User: The target is an SsgA family sporulation/cell division regulator from Amycolatopsis: MTTIEFTVHVLVETGQAAVNGRYDAAEPYAISFGFPGADWAISRDMLAEALRDGQAGIGDVRVTARGDLITVGLSSPDGCGWVVFRRDDLAELVSRTFDTVRPGTEGDALDWSAAAEVFPGVSFR
The starting binder is a nanobody: EVQLVESGGGLVQAGGSLRLSCVASGIIDEDSAMAWYRQPPGNERDWVATIAPGFIGYADSVKGRFTVSRDNAKNTLYLQMNSLEPEDTATYYCWDSSQDIWGQGTLVTVSS

In silico complex, binder last:
């Protein structure tokens, strides 16, 4: 199984931060970001849609593109939490995840153990 | 009116597990954010976890031990709590963003 680890620089309510994160091919639908005090998993497809179309999200999760910036907003009891990514950083990250697990093949990455069970002479990994 | 009712709290020894439920008594927006908060005795209410379409978030203190999930067919939010520690002792509250409402809370006590 393939894991991408990355660092991107973001803007949050408390200022600029370097954020460590990961993408795991075993969980191909989401990208995880380790913010100070919190870990967020955000839909890869939602981020890709915002990069392509300028906006994405449903309900209380909104992702919007404006110029060189992508804002992810989430409703909370205290208002709206948000983080701002640089568009180019996020685009590069999403592109790297697409190179790891291509869009539309996410189910194929999850089928390995089932395929191994039907071929008993093959070593399991 | 819509009400949120938490259940599943209780006394558990350190290292143990509990599953909390939060059942809505009426119709809530399936696309809302729902969250768990907790208030330790004598302390402020702290964020624990949030689930929303395309988003799951956890406080660092619970990541890897707690799992939030939601069953829209049952109007129920869950919190699976594993590897419980005494510092997890708190009243746990459910919140729904669409109605901006809170439940009454369920007490979790983790003993050494």
């Amino acid at each position: 199984m393939t894991t991408i680890e990355f660092t991107v620089h973001v803007l949050v309510e408390t200022g600029q931060a370097a954020v460590n994160g990961r993408y795991d091919a075993a969980e191909p639908y989401a990208i995880s970001f380790g913010f100070p005090g919190a870990d967020w998993a955000i839909s890869r497809d939602m981020l890709a849609e915002a990069l392509r179309d300028g906006q994405a999200g449903i309900g209380d999760v909104r992702v919007t593109a404006r110029g060189d910036l992508i804002t992810v907003g989430l409703s909370s009891p205290d208002g709206c939490g948000w983080v701002v990514f640089r568009r180019d950083d996020l685009a590069e990250l999403v592109s790297r995840t697409f190179d790891t697990v291509r869009p539309g093949t996410e189910g194929d990455a999850l089928d390995w153990s089932a395929a191994a069970e039907v071929f008993p002479g093959v070593s399991f990994r | 009116e819509v009400q949120l009712v938490e259940s599943g709290g209780g006394l558990v020894q350190a290292g143990g597990s509990l599953r909390l439920s939060c059942v809505a008594s009426g119709i809530i927006d399936e696309d809302s954010a729902m969250a768990w908060y907790r208030q330790p005795p004598g302390n402020e209410r702290d964020w624990v976890a949030t689930i929303a379409p395309g988003f799951i978030g956890y406080a660092d203190s619970v990541k890897g031990r707690f799992t939030v999930s939601r069953d829209n067919a049952k109007n129920t939010l869950y919190l699976q709590m594993n590897s419980l520690e005494p510092e997890d002792t708190a009243t746990y509250y459910c919140w729904d963003s669409s109605q901006d409402i809170w439940g009454q809370g369920t007490l979790v006590t983790v003993s050494s």
Where does it sit?

Reply: Numbering each chain sequentially, binder CDR2 residues G54, I56 and Y58 pair backbone to backbone with the target strand at S43, A41 and D39. Binder K63 forms a salt bridge with target D39, while binder Y37, W95 and W102 meet target P77. All structures and binding outcomes here are computed, not measured. Each trial modifies the best design so far, the reference.

User: The first trial is F55→M + S97→E. Binder F55 packs against target W40 and L74, and S97 in CDR3 hydrogen-bonds to target D60. Is this likely to harm binding?

Reply: No, it is likely beneficial, and becomes the reference. M55 keeps both contacts and adds target I42, M46, R62 and V72. E97 forms a salt bridge with target R62 and a hydrogen bond to S75, despite nearing the like-charged D60. Flexible packing and charge pairing may both contribute.

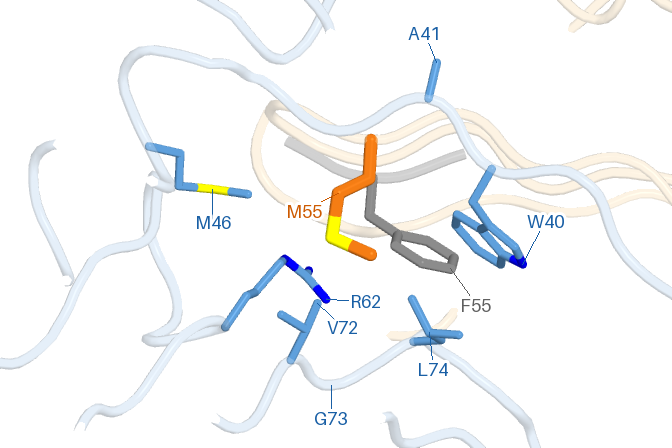
F55→M near target W40, M46 and L74, with the old side chain gray, the new one orange and target residues blue. Each close-up shows one of several predicted models, with close polar atoms joined by dashes; the description keeps to bonds found in a majority of the models.

User: Is binding impaired by P53→L + I56→K + E97→S? Binder P53 rests on target I58, I56 pairs with A41, and E97 bridges to R62.

Reply: Yes, severely, in the prediction. No reliable pose emerges. Losing the salt bridge or proline's rigidity could be responsible, as could the added positive charge.

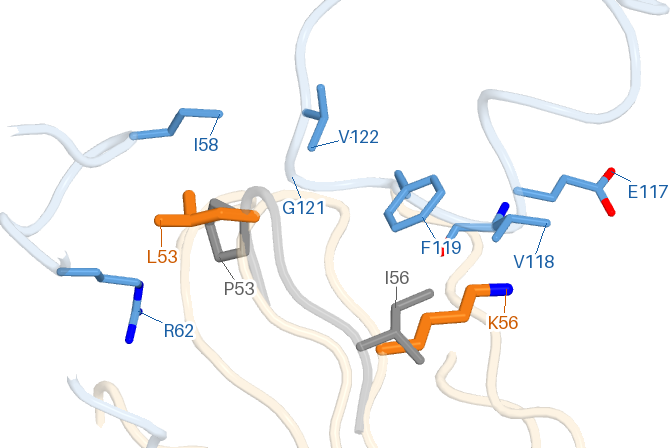
I56→K + P53→L, overlaid on the earlier pose, near target I58, R62 and F119.

User: Does G54→V + G57→A + E97→D bring stronger binding? Binder G54 pairs with target S43, G57 grazes D39 and W40, and E97 reaches R62 and S75.

Reply: No, predicted binding weakens greatly. V54 adds packing on target S43, M46, I58 and V61, and A57 meets W40, but binder W47 and T50 lose W40. The shorter D97 misses target R62 and S75 while staying near D60, probably leaving repulsion uncompensated.

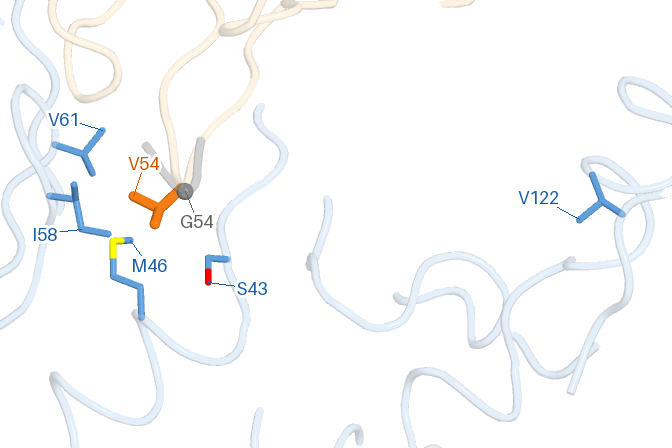
G54→V beside target S43, M46, I58 and V61.

User: Is I51→L + G54→E + I56→Y likely to be harmful? Binder I51 touches target P120, while G54 and I56 make backbone bonds to S43 and A41.

Reply: No, it is likely beneficial, and this is the new reference. Both backbone bonds persist. E54 bridges to target R62, hydrogen-bonds to the I58 backbone and packs on M46, G57 and I58, while Y56 lies against A41. These gains plausibly outweigh L51 having no steady contact and M55 losing target M46 and V72.

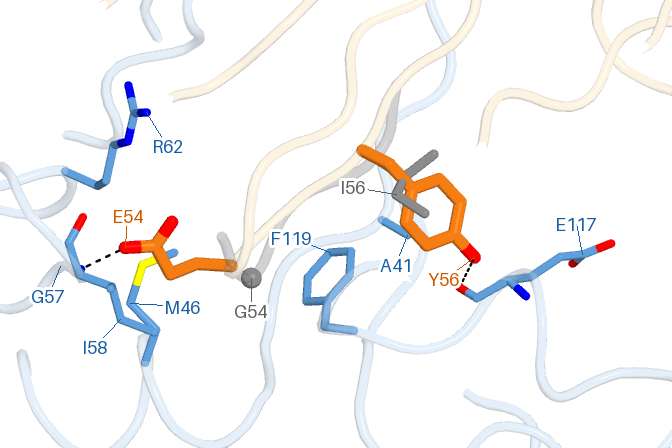
G54→E + I56→Y near target A41, I58 and R62.

User: Does D31→E + G57→R + W95→Y impair binding? Binder D31 in CDR1 touches target I58, G57 skims D39 and W40, and W95 covers S76 and P77.

Reply: Yes, the predicted loss is large, with no dependable pose. Arginine may crowd the paired strands, and tyrosine offers target P77 a smaller ring surface.

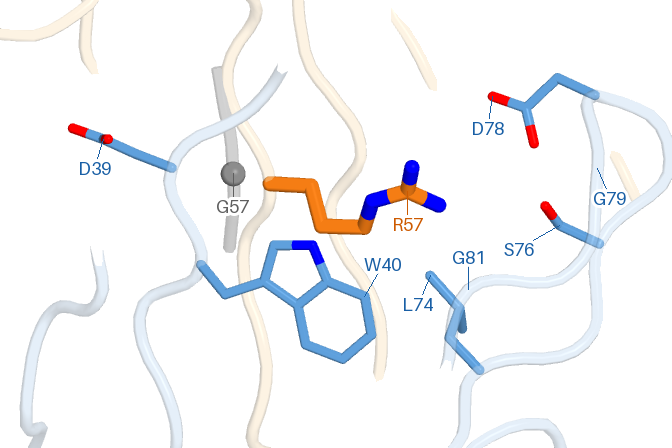
G57→R near target D39, W40 and L74.

User: Does A33→L + P53→M strengthen binding? Binder A33 lightly contacts target R62 and S75, and P53 sits against I58.

Reply: No, predicted binding falls sharply, and the binder finds no settled position. Larger side chains may not fit here, or CDR2 may need proline to hold its shape.

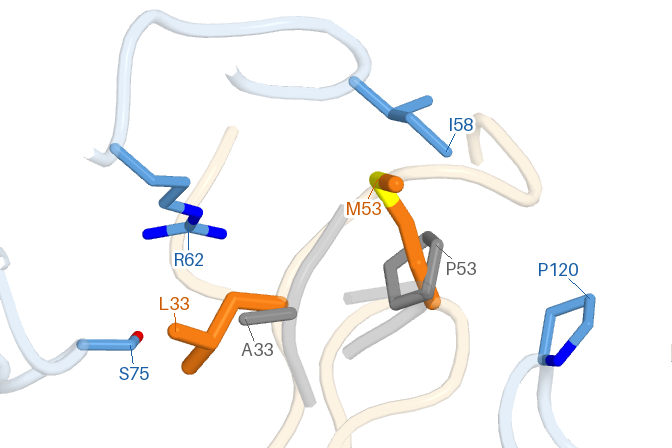
P53→M + A33→L, superimposed on the earlier pose, near target I58, R62 and S75.

User: Is Y56→F + Y58→W likely to hurt? Binder Y56 pairs with and packs on target A41, and Y58 pairs with D39.

Reply: Yes, it is likely harmful. Both backbone bonds survive and F56 adds target V118, but binder E54 loses its hydrogen bond to target I58. The altered rings may shift the loop.

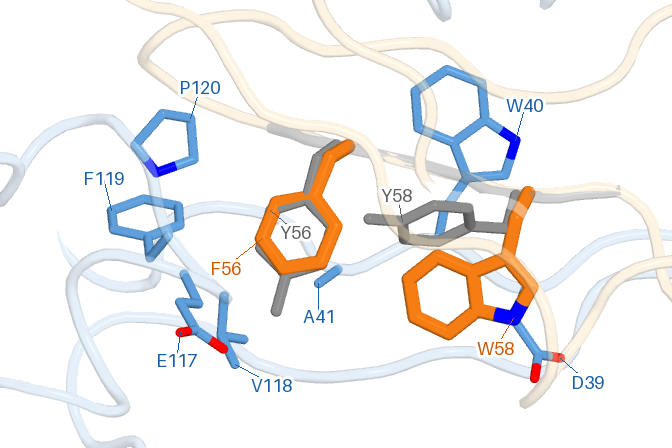
Y56→F + Y58→W near target D39, A41 and V118.

User: Is binding impaired by A52→L + Y56→V? Binder A52 brushes target R62 and F119, and Y56 lies on A41.

Reply: Yes, heavily, by prediction, and no convincing complex forms. The similarly branched isoleucine is tolerated at 56 in earlier designs, so crowding by L52 is a reasonable suspicion.

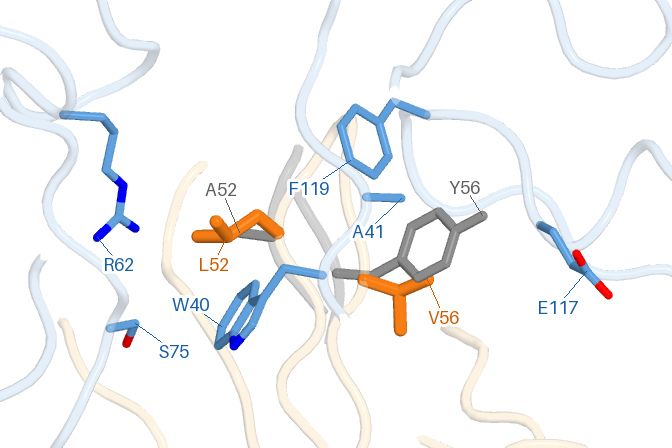
Y56→V + A52→L, placed on the earlier pose, near target A41, R62 and F119.

User: Does Y56→N + G57→E give stronger binding? Binder Y56 contacts target A41, and G57 grazes D39 and W40.

Reply: No, binding is predicted to be far weaker, without a reliable pose. Asparagine gives up the ring's packing, and glutamate may bring unwelcome bulk and charge near target D39.

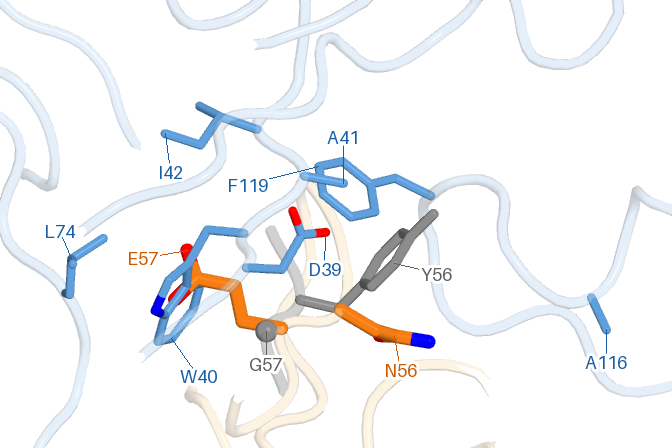
Y56→N + G57→E, overlaid on the earlier pose, near target D39, W40 and A41.

User: Is D31→L + E54→G likely to be harmful? Both binder residues touch target I58, and E54 also engages S43, M46, G57 and R62.

Reply: Yes, likely harmful. L31 still touches target I58, but G54 retains only the backbone bond to S43. That points to glutamate's side chain as valuable, although the change at 31 could contribute.

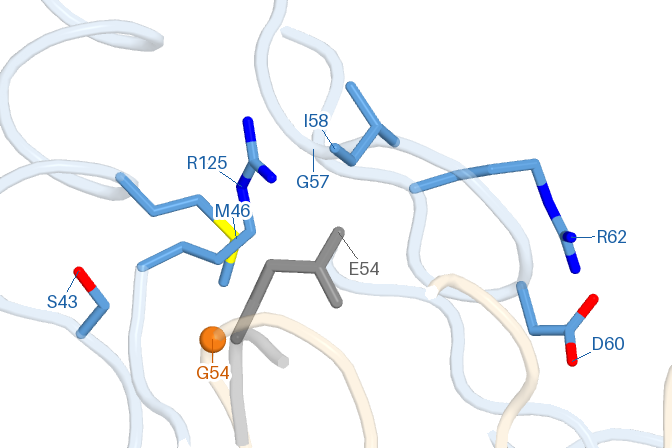
E54→G near target S43, I58 and R62.

User: Does T50→W + Y56→N + Y58→I impair binding? Binder T50 packs against target W40, and the tyrosines pair with A41 and D39.

Reply: Yes, drastically, according to the prediction, which yields no trustworthy pose. Tryptophan may collide with target W40, while the pairing strand loses both its rings.

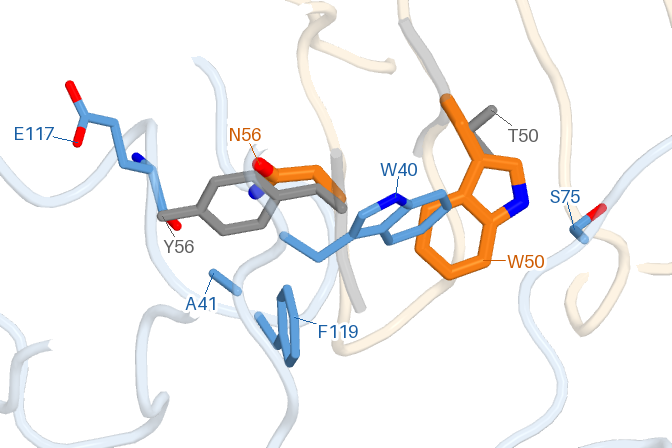
Y56→N + T50→W, superimposed on the earlier pose, near target W40 and A41.

User: Does M55→I + G57→L bring stronger binding? Binder M55 nestles among target W40, I42 and L74, and G57 skims D39 and W40.

Reply: No, expected binding weakens greatly, and the pose is uncertain. Branching near the backbone at 55 may fit poorly, and leucine may need room that 57 lacks.

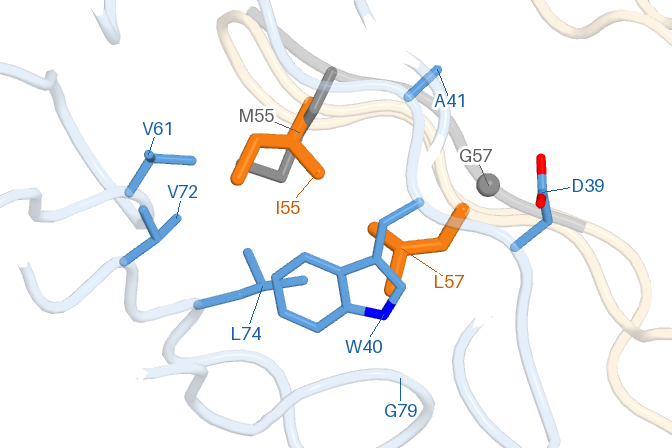
M55→I + G57→L near target W40, V72 and L74.

User: Is T50→I + Y56→L likely to do harm? Binder T50 contacts target W40, and Y56 contacts A41.

Reply: Yes, likely a great deal. The binder adopts a different pose, with I50 on target L69 and L56 just reaching R86. The original fit seems disfavored, but the contacts do not show why.

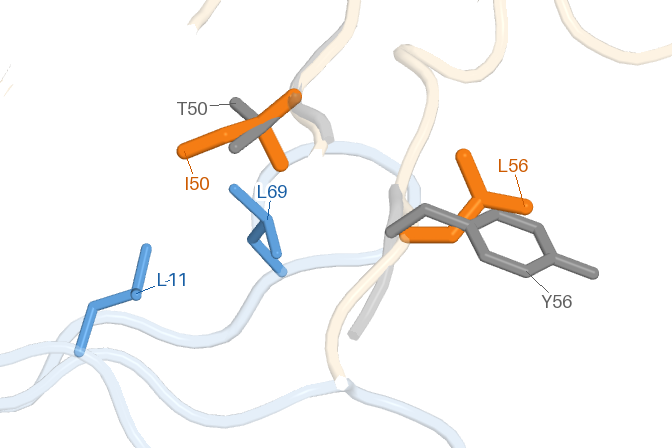
Y56→L + T50→I near target L11 and L69, with the old binder overlaid on the new pose.

User: Is binding impaired by P53→L + G57→D + Y58→M? Binder P53 touches target I58, G57 grazes D39 and W40, and Y58 pairs with D39.

Reply: Yes, the modelled loss is severe, leaving no clear pose. Replacing both proline and glycine may reshape CDR2, and aspartate could repel target D39.

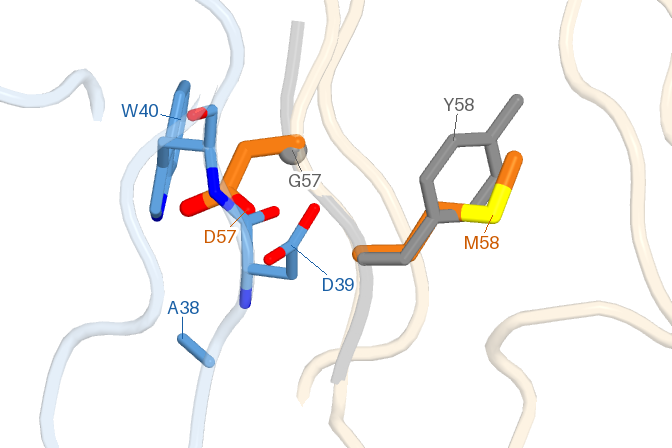
G57→D + Y58→M, placed on the earlier pose, near target A38, D39 and W40.

User: Does P53→T + G57→S strengthen binding? Binder P53 rests on target I58, and G57 lightly meets D39 and W40.

Reply: No, predicted binding drops steeply, with no dependable pose. Both replacements are small and uncharged, suggesting that backbone shape or very tight spacing matters.

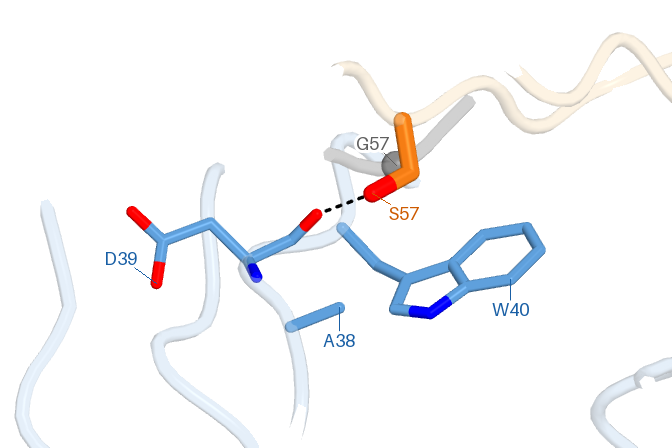
G57→S beside target A38, D39 and W40.

User: Is A33→M + P53→V + Y56→F likely to be harmful? Binder A33 brushes target R62 and S75, P53 touches I58, and Y56 touches A41.

Reply: Yes, likely very harmful. M33 engages target D60, L74 and S75, V53 keeps I58, and F56 adds F119. However, binder E97 loses its bridge to target R62, and E54 its hydrogen bond to I58. The extra packing may displace more useful polar contacts.

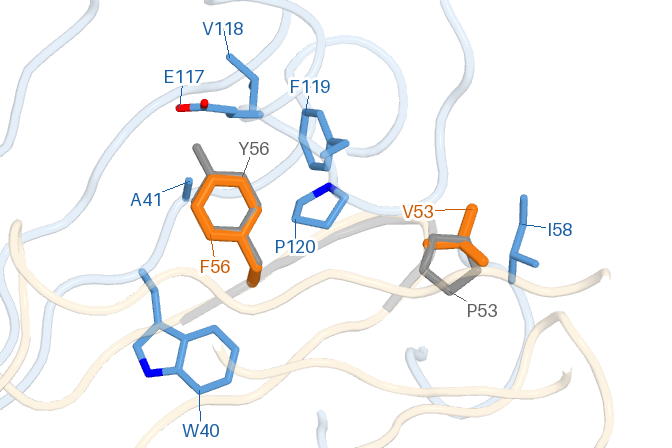
Y56→F + P53→V near target A41, I58 and F119.

User: Does L51→T + M55→F impair binding? Binder L51 has no lasting target contact, and M55 packs on target W40, I42 and L74.

Reply: Yes, binding is predicted to suffer. F55 keeps those contacts and adds target R62 and S75, while T51 grazes V118 and P120. The contacts do not explain the decline.

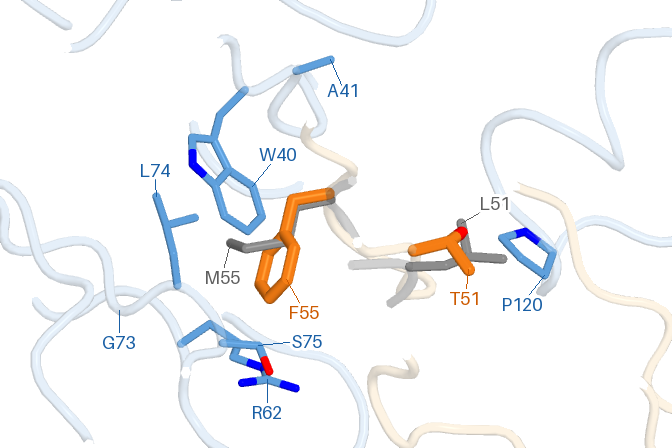
M55→F + L51→T near target W40, L74 and P120.

User: Which design is best overall, and what does this target want?

Reply: The best carries I51→L + G54→E + F55→M + I56→Y + S97→E, with a confidently modelled interface and far better predicted binding than the start: EVQLVESGGGLVQAGGSLRLSCVASGIIDEDSAMAWYRQPPGNERDWVATLAPEMYGYADSVKGRFTVSRDNAKNTLYLQMNSLEPEDTATYYCWDESQDIWGQGTLVTVSS

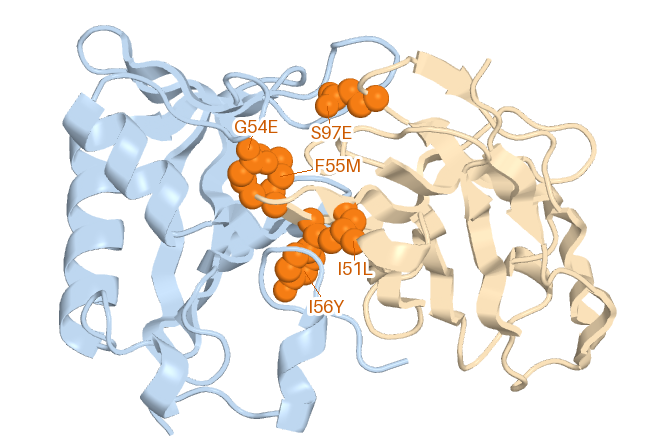
The final complex, with the target pale blue, the binder pale orange and side chains differing from the start as orange spheres.

The predictions favor a CDR2 that pairs with the target's D39 to S43 strand through binder positions 54, 56 and 58, with tyrosines at the latter two. They favor flexible, nonpolar methionine at 55 against target W40, I42 and L74, and glutamates at 54 and 97, long enough to reach target R62. Binder aromatics around target P77, and binder K63 opposite target D39, complete the grip.

They disfavor replacing binder P53 or G57, enlarging A33, T50 or A52, and shortening E54 or E97. Since changes always come in groups, these preferences are inferences, and added contacts alone do not promise better predicted binding.